Side-chain recognition of a DUF4180 protein by a nanobody

Target, a DUF4180 domain-containing protein from Providencia: MNYQIVTINESPTLIFQNLPTQINDLLNLVMDASLTEGIKTIALPVDELAPAFFTLSSGYAGELLQKLTNYAIHTLIIGDIEHVKKQSKPFNDFVLEANKGHSINFINML

Starting binder, a nanobody: EVQLVESGGGVVQPGGSLRLSCVASRITLSSSIMAWYRQTPGNQRDWLATIIGGDLTNYADSVKGRFTVSRDNAKNTVYLQMNSLRPEDTALYYCRDYDNDYWGQGTLVTVSS

Modelled complex:
């Protein structure tokens, strides 16, 4: 299980890699790392997120993001999502609206 | 099939309050992404607030501090509590389910003296 600590936007951030596909395994990975390091800002690479995350009707994104935020974790989703945004108006609208807040942000690059 | 039914609209004086309800069928709201929008004649629907899962919320600047979105999963219902209403809040109010890209029929709110 792999993460590294990098400063992003003046905050120490856990950048994850080799993400498990199953949502509970991903949540356990993130929670264990956050508790161990005392860091509440995480970054999840777009290229490693399960495809279900990008299919809003799967419920994956809503469940993952709500649970992370319940543990006071600020979640960055990192990478190019333009293709997904063009294919799904509700996903595009969700990204724009999430980025107006400070719990979940989609950014192209660190 | 998913249905979203808004209710609670009506006529209220400036400074008043209303609570809108959006009852959903055939979806599990605990993990869904839901939002409230409003629309005036001849304009696009304006986003007001989003709720993700049980209590993760974001608000448009125009309503922040006056409107509160919440959800009751046992009732499969999303609420919009609107306080300190102004004449410019007059609109048709919609709820939206992002997961299935569905909209309700709308409920009319009129703020006038």
């Amino acid at each position: 299980m792999n993460y590294q600590i990098v400063t992003i936007n003046e905050s120490p951030t856990l950048i994850f890699q080799n993400l498990p596909t199953q949502i509970n395994d991903l949540l356990n990975l993130v929670m264990d790392a956050s508790l161990t390091e005392g860091i509440k800002t995480i970054a999840l690479p777009v290229d490693e997120l399960a495809p279900a995350f990008f299919t809003l009707s799967s419920g994956y994104a809503g469940e993952l993001l709500q649970k992370l935020t319940n543990y006071a974790i600020h979640t960055l989703i990192i990478g190019d999502i333009e293709h997904v945004k063009k294919q799904s108006k509700p996903f595009n609208d969700f990204v724009l609206e999430a980025n107006k807040g400070h719990s979940i942000n989609f950014i192209n690059m660190l | 099939e998913v249905q979203l039914v808004e209710s609670g609209g009506g006529v209220v004086q400036p400074g008043g309050s209303l609570r809108l309800s959006c009852v959903a069928s055939r979806i599990t709201l605990s993990s869904s992404i839901m939002a409230w929008y409003r629309q005036t004649p001849g304009n696009q629907r304006d986003w007001l607030a989003t709720i993700i899962g049980g209590d993760l919320t974001n608000y448009a600047d125009s309503v922040k501090g006056r409107f509160t979105v919440s959800r009751d999963n046992a009732k499969n219902t999303v609420y919009l509590q609107m306080n300190s209403l102004r004449p410019e809040d007059t609109a048709l109010y919609y709820c939206r389910d992002y997961d299935n890209d569905y909209w309700g029929q709308g409920t009319l709110v009129t703020v006038s003296s």

The site was mostly helical. Target F94 and G62 offered a nonpolar surface, flanked by L56, P90, T69 and the strand residue I104, with the acidic D93 and E97 alongside. The binder met it with all three CDR loops and framework residues Y37 and W47. Numbering is sequential along each chain, with no antibody scheme. Every structure and binding effect described here was computed, and none was measured.

1. I33K changed a CDR1 isoleucine that rested against target G62 and F94. On a quick pass, the prediction was that it hurt binding badly. The mutant could not be placed reliably on the target, and the starting design was kept. Lysine probably brought a charge to a nonpolar patch with nothing to compensate it.

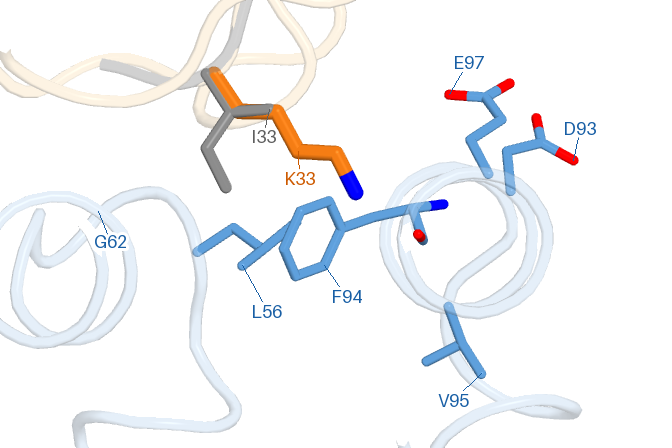
I33K overlaid on the earlier pose near target G62 and F94, with the old side chain gray, the new one orange and target residues blue. Throughout, dashed lines are the polar contacts of just the one model drawn; the text counts only contacts that most of the models share.

2. S31T/D55S/N100Y changed one residue in each CDR. Binder S31 had grazed target G62 and E63, D55 had grazed Q66 and N70, and N100 had no steady partner. Versus the starting design, this was predicted to be a much stronger binder, and it was carried forward. T31 remained peripheral, but S55 hydrogen-bonded to target N70 and Y100 lay against target S57. The binder's G54 backbone also bonded to target Q66, and its D99 reached target S57. Closer fit on both flanks may explain the gain, though no single mutation could be credited.

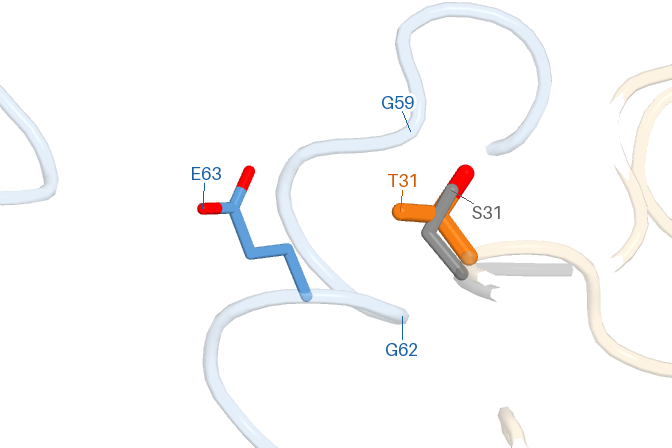
S31T beside target G59, G62 and E63.

3. Y98W changed a CDR3 tyrosine that contacted target P90, D93, F94 and E97 and hydrogen-bonded to E97. The expected effect on affinity was strongly detrimental, and the mutant was dropped. No dependable binding geometry emerged. Tryptophan is bulkier and lacks the hydroxyl, so it may have spoiled both the fit and the hydrogen bond.

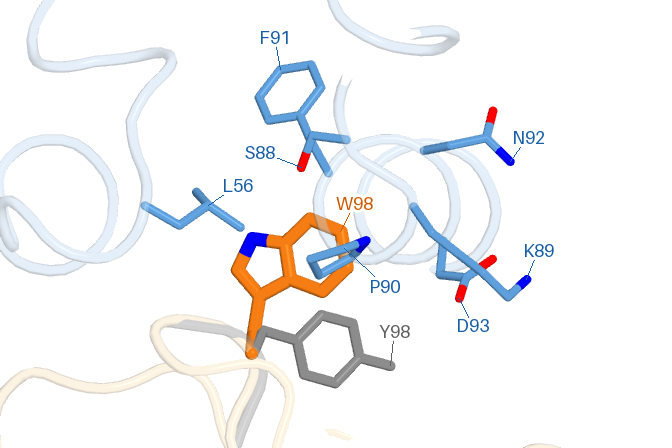
Y98W overlaid on the earlier pose near target L56, P90 and D93.

4. L56F changed a CDR2 leucine lying against target L65, T69 and I104. With it applied, binding was predicted to go up, and the mutant became the best design so far. The ring kept T69 and I104, gave up L65, and reached F94 and S103. Binder T50 gained contact with target F94 and I52 with Q66, while S55 switched its hydrogen bond from N70 to the Q66 backbone and G54 lost its bond. The broader aromatic face probably joined the I104 patch to the one around F94.

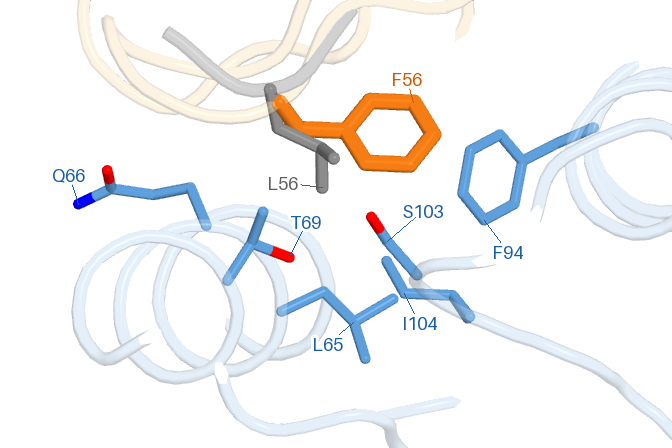
L56F among target L65, T69, F94, S103 and I104.

5. I33V/F56L/R96P altered the binder's I33 contact with target F94, its F56 contacts from T69 to I104, and CDR3 residue R96, which touched target P90 and formed a salt bridge with D93. At first pass, modelling suggested severe harm to binding, and the mutant was set aside. Its placement was uncertain. Leucine at 56 had been workable earlier, so suspicion fell on the shorter valine or on proline, which cannot form a salt bridge and constrains the backbone.

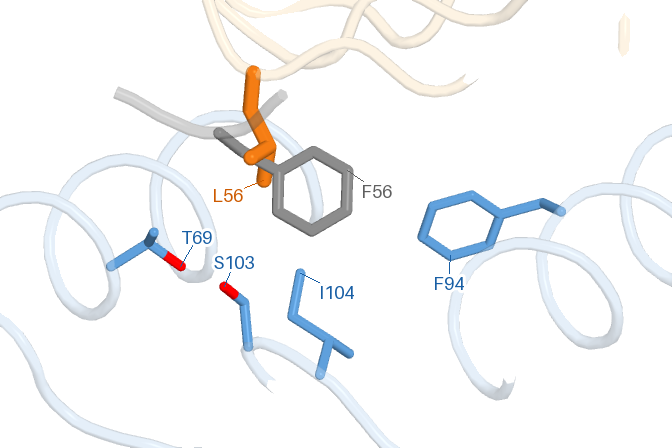
F56L beside target T69, F94, S103 and I104.

6. R96M changed only the binder arginine that met target P90 and D93. Versus the best design so far, this was predicted to be a far weaker binder, and it was not kept. No trustworthy complex was obtained. Methionine is long and flexible but uncharged, suggesting that nonpolar contact could not replace arginine's pairing with D93.

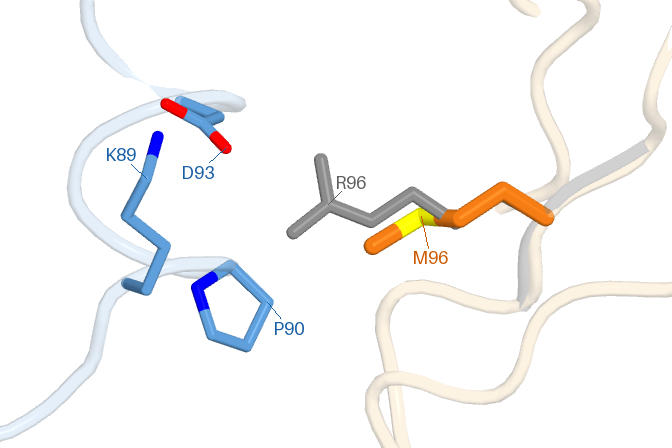
R96M overlaid on the earlier pose near target K89, P90 and D93.

7. D101H changed a CDR3 aspartate that sat against target P90. The computed effect on affinity was heavily detrimental, so the aspartate stayed. The mutant had no well-defined position on the target, which the modest original contact did not explain. Aspartate may have helped shape the loop or complemented the nearby target K89.

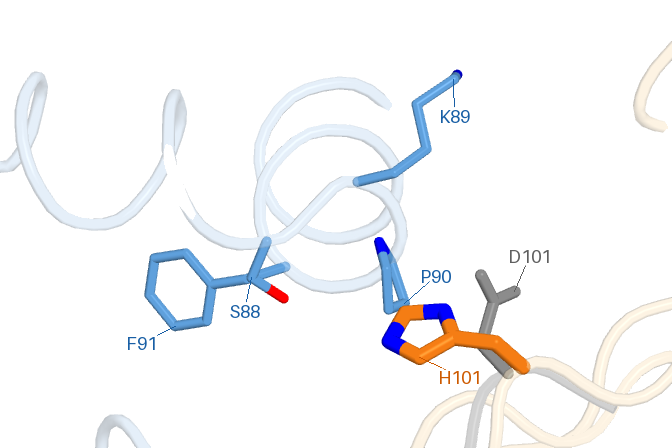
D101H overlaid on the earlier pose near target K89, P90 and F91.

8. R96K put another basic residue in place of the binder arginine paired with target D93 beside P90. With this change, binding was predicted to fall steeply, and arginine was retained. The model gave no reliable arrangement of the pair. Positive charge alone was apparently insufficient: arginine's longer reach and flat guanidinium group, which can hydrogen-bond to both carboxylate oxygens, probably mattered.

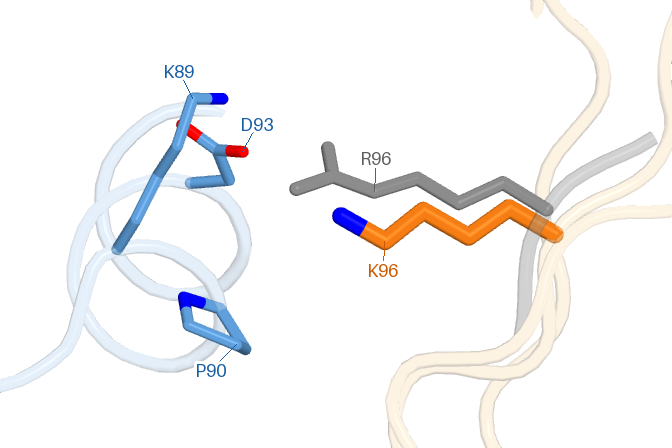
R96K beside target K89, P90 and D93.

9. S55L/R96H/D99T changed binder S55, which bonded to the target Q66 backbone and touched T69 and N70; R96, the partner of target D93; and D99, which touched target L56 and shared a backbone hydrogen bond with S57. A quick look at the prediction showed binding badly hurt, and the mutant was discarded. Its contacts could not be established. Losing R96 may have been enough, so little could be inferred about the other mutations.

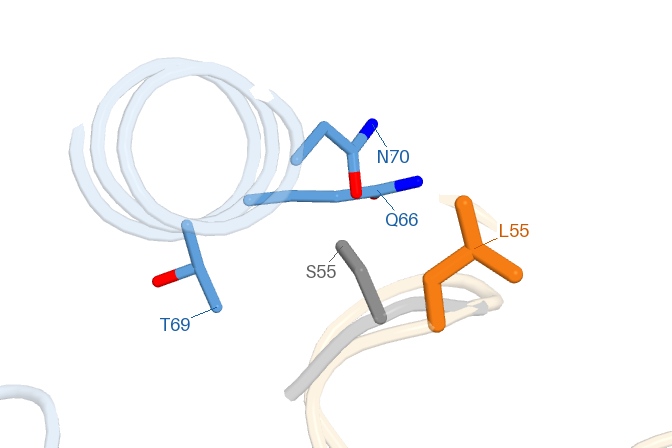
S55L beside target Q66, T69 and N70.

10. D99R reversed the charge of the CDR3 residue lying against target L56 and the S57 backbone. The mutant was predicted to bind about as well as the best design so far, which stayed in place. Arginine kept the backbone-to-backbone bond, added bonds to the target S57 and S58 backbone, and lay against S57 and G59 instead of L56. Contacts in the other loops shifted, with both gains and losses. These trades may have cancelled, and a negative charge seemed unnecessary here.

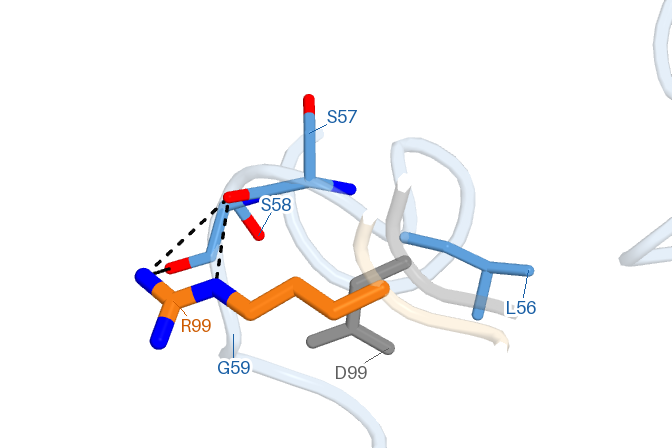
D99R beside target L56, S57, S58 and G59.

11. F56I changed the CDR2 ring that contacted target T69, F94, S103 and I104. The expected effect on affinity was detrimental, and phenylalanine was kept. Isoleucine held T69 and I104 and touched L65 and Q66, but missed F94 and S103. Binder T50 also lost contact with target F94, while the G54 and S55 hydrogen bonds seen with leucine returned. Both aliphatic residues thus seemed less able than the ring to span this surface.

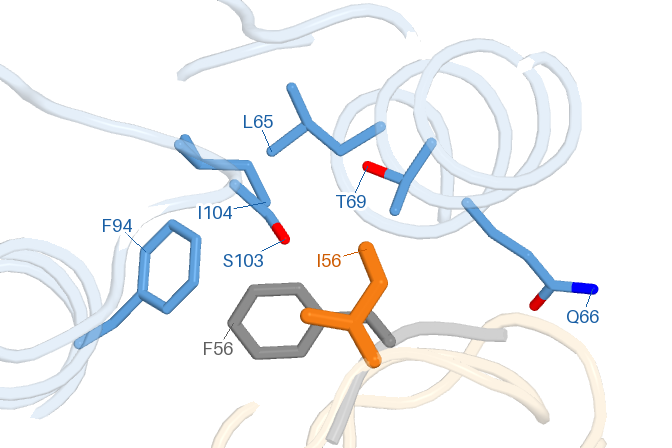
F56I among target L65, Q66, T69, F94 and I104.

12. S55G/N58R/Y100N changed binder S55, beside target Q66, T69 and N70; N58, hydrogen-bonded to the target E97 backbone; and Y100, against target S57. With these applied, predicted binding dropped sharply, and the mutant went no further. No binding mode could be assigned with confidence. Removing a hydroxyl, lengthening a backbone-bonding residue and giving up a ring could each have contributed.

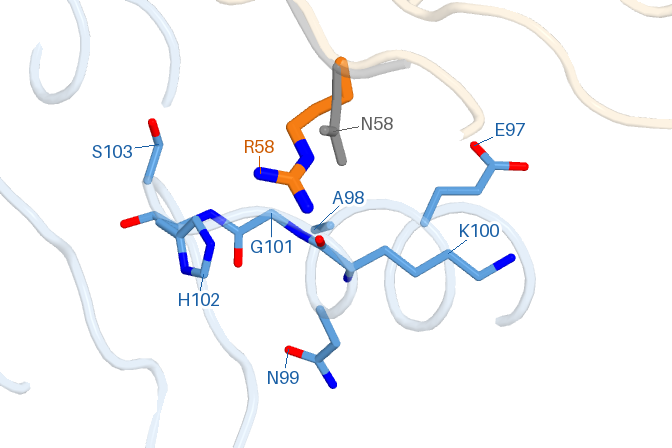
N58R overlaid on the earlier pose near target E97, A98 and K100.

13. T50F/S55T/D101E changed binder T50, which touched target F94 and hydrogen-bonded to E97, along with S55 at target Q66 and D101 at target P90. On a first pass, the mutations were predicted to hurt binding greatly, and they were not adopted. F50 contacted target F94, E97 and A98 but could not hydrogen-bond. T55 bonded to target N70, and E101 still touched P90. Binder W47 lost its bond to target E97, and F56 lost contact with F94. A bulky ring disturbing the polar network around E97 was a plausible cause, though it was not tested alone.

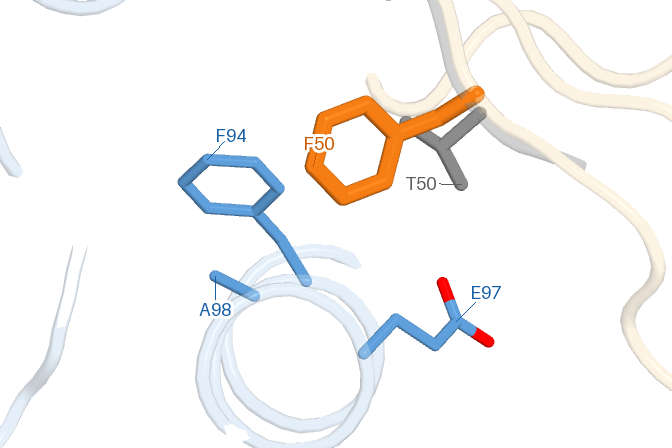
T50F beside target F94, E97 and A98.

14. I33L/S55N/D99F changed the binder residues facing target F94, the Q66 to N70 stretch, and L56 and S57, respectively. Versus the best design so far, this was computed to be a much weaker binder, and it was rejected. The complex could not be modelled with confidence. Leucine's different branching may have fitted F94 poorly, but either of the other mutations could have been responsible.

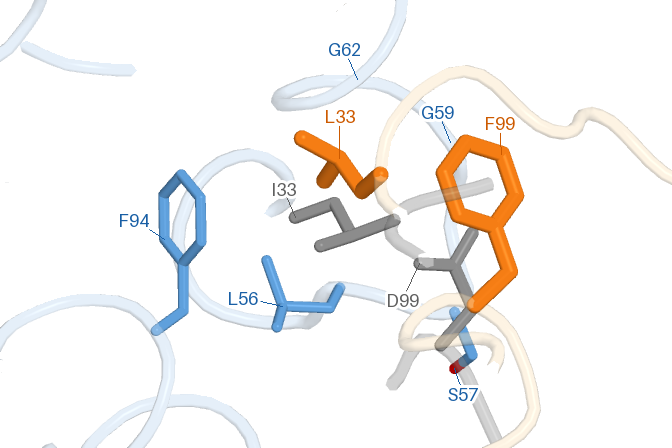
D99F and I33L near target L56, S57, G62 and F94.

15. T28L/S32N/D99N changed CDR1 residues T28 and S32, which had no steady target contact, and binder D99, beside target L56 and S57. The predicted effect on affinity was beneficial, and all three mutations were carried forward. L28 and N32 likewise found no steady partner. N99 kept the earlier contacts and added a hydrogen bond to the target L56 backbone. An amide can donate to a backbone carbonyl where a carboxylate cannot, which may explain the gain, although indirect effects from CDR1 remained possible.

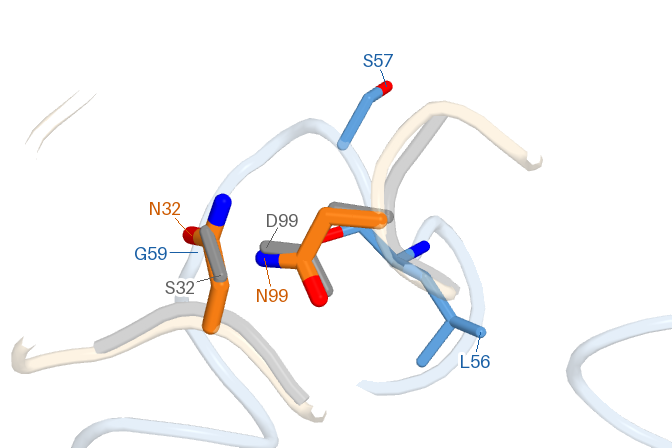
D99N and S32N, shown with target L56, S57 and G59.

16. I33Y/F56Y/Y98F changed binder I33, against target F94; F56, which now touched target A98 as well as its earlier partners; and Y98, hydrogen-bonded to target E97. With these applied, binding was expected to go down substantially, and the mutant was left behind. Its orientation on the target was unresolved. Crowding at 33, an added hydroxyl at 56 and a missing one at 98 were all possible causes.

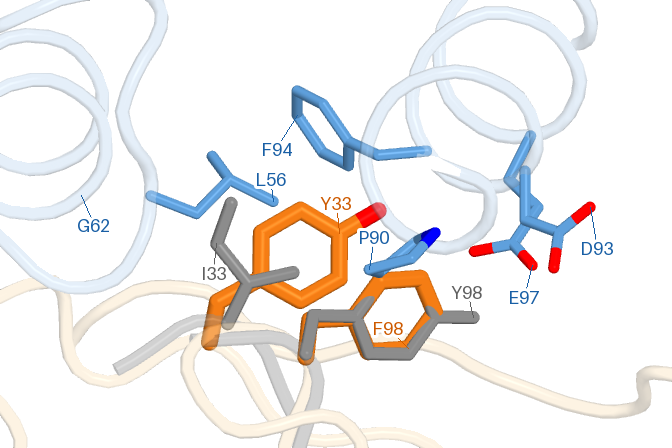
Y98F and I33Y overlaid on the earlier pose near target G62, F94 and E97.

17. T50P/Y98F/D101L changed binder T50 and Y98, which both touched target F94 and hydrogen-bonded to E97, and D101, against target P90. At a glance, the prediction indicated severe damage to binding, and the best design so far was unchanged. No credible complex emerged. Stripping hydroxyls from around E97 probably left its carboxylate poorly satisfied, though backbone strain from proline or the loss of binder D101 could also have mattered.

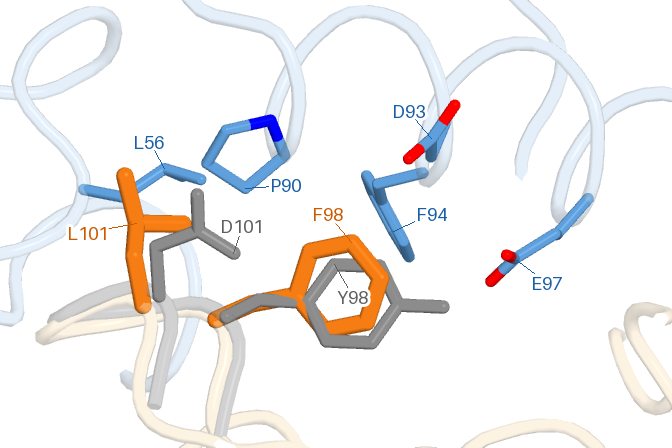
Y98F and D101L overlaid on the earlier pose near target P90, F94 and E97.

The best design overall was mutant 15, which carried T28L/S31T/S32N/D55S/L56F/D99N/N100Y. It had a confidently modelled interface and was predicted to bind far better than the starting design.

Final binder: EVQLVESGGGVVQPGGSLRLSCVASRILLSTNIMAWYRQTPGNQRDWLATIIGGSFTNYADSVKGRFTVSRDNAKNTVYLQMNSLRPEDTALYYCRDYNYDYWGQGTLVTVSS

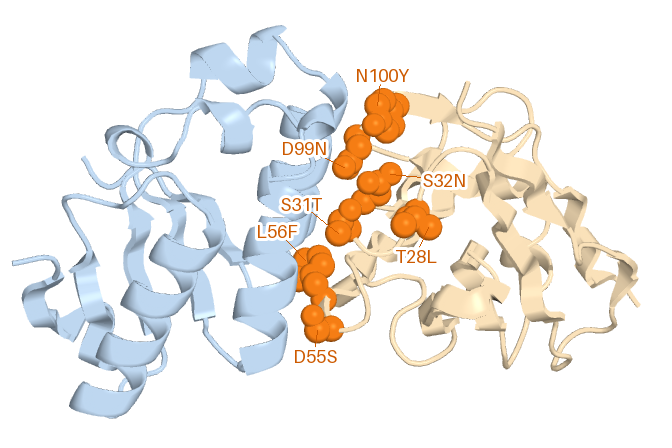
The whole final complex, with the target pale blue, the binder pale orange and side chains that differ from the start as orange spheres.

The predictions favored a binder that covered target F94 with nonpolar surface while satisfying the acids beside it. Binder I33, T50, I52, F56 and Y98 surrounded F94, and at 56 phenylalanine, reaching across to target I104, outperformed leucine and isoleucine. Target E97 took hydrogen bonds from binder Y37, W47, T50 and Y98, and through its backbone from N58. Target D93 called specifically for arginine at binder position 96, and aspartate was the best-supported choice at 101, beside target P90.

At the edges, the favored designs had a small polar serine at 55, an amide able to bond to target backbone at 99 and tyrosine at 100, although each arrived with other mutations. The predictions argued against lysine at 33, tryptophan at 98, histidine at 101 and replacing R96, even with lysine. Less directly, they also disfavored removing the hydroxyls that served target E97.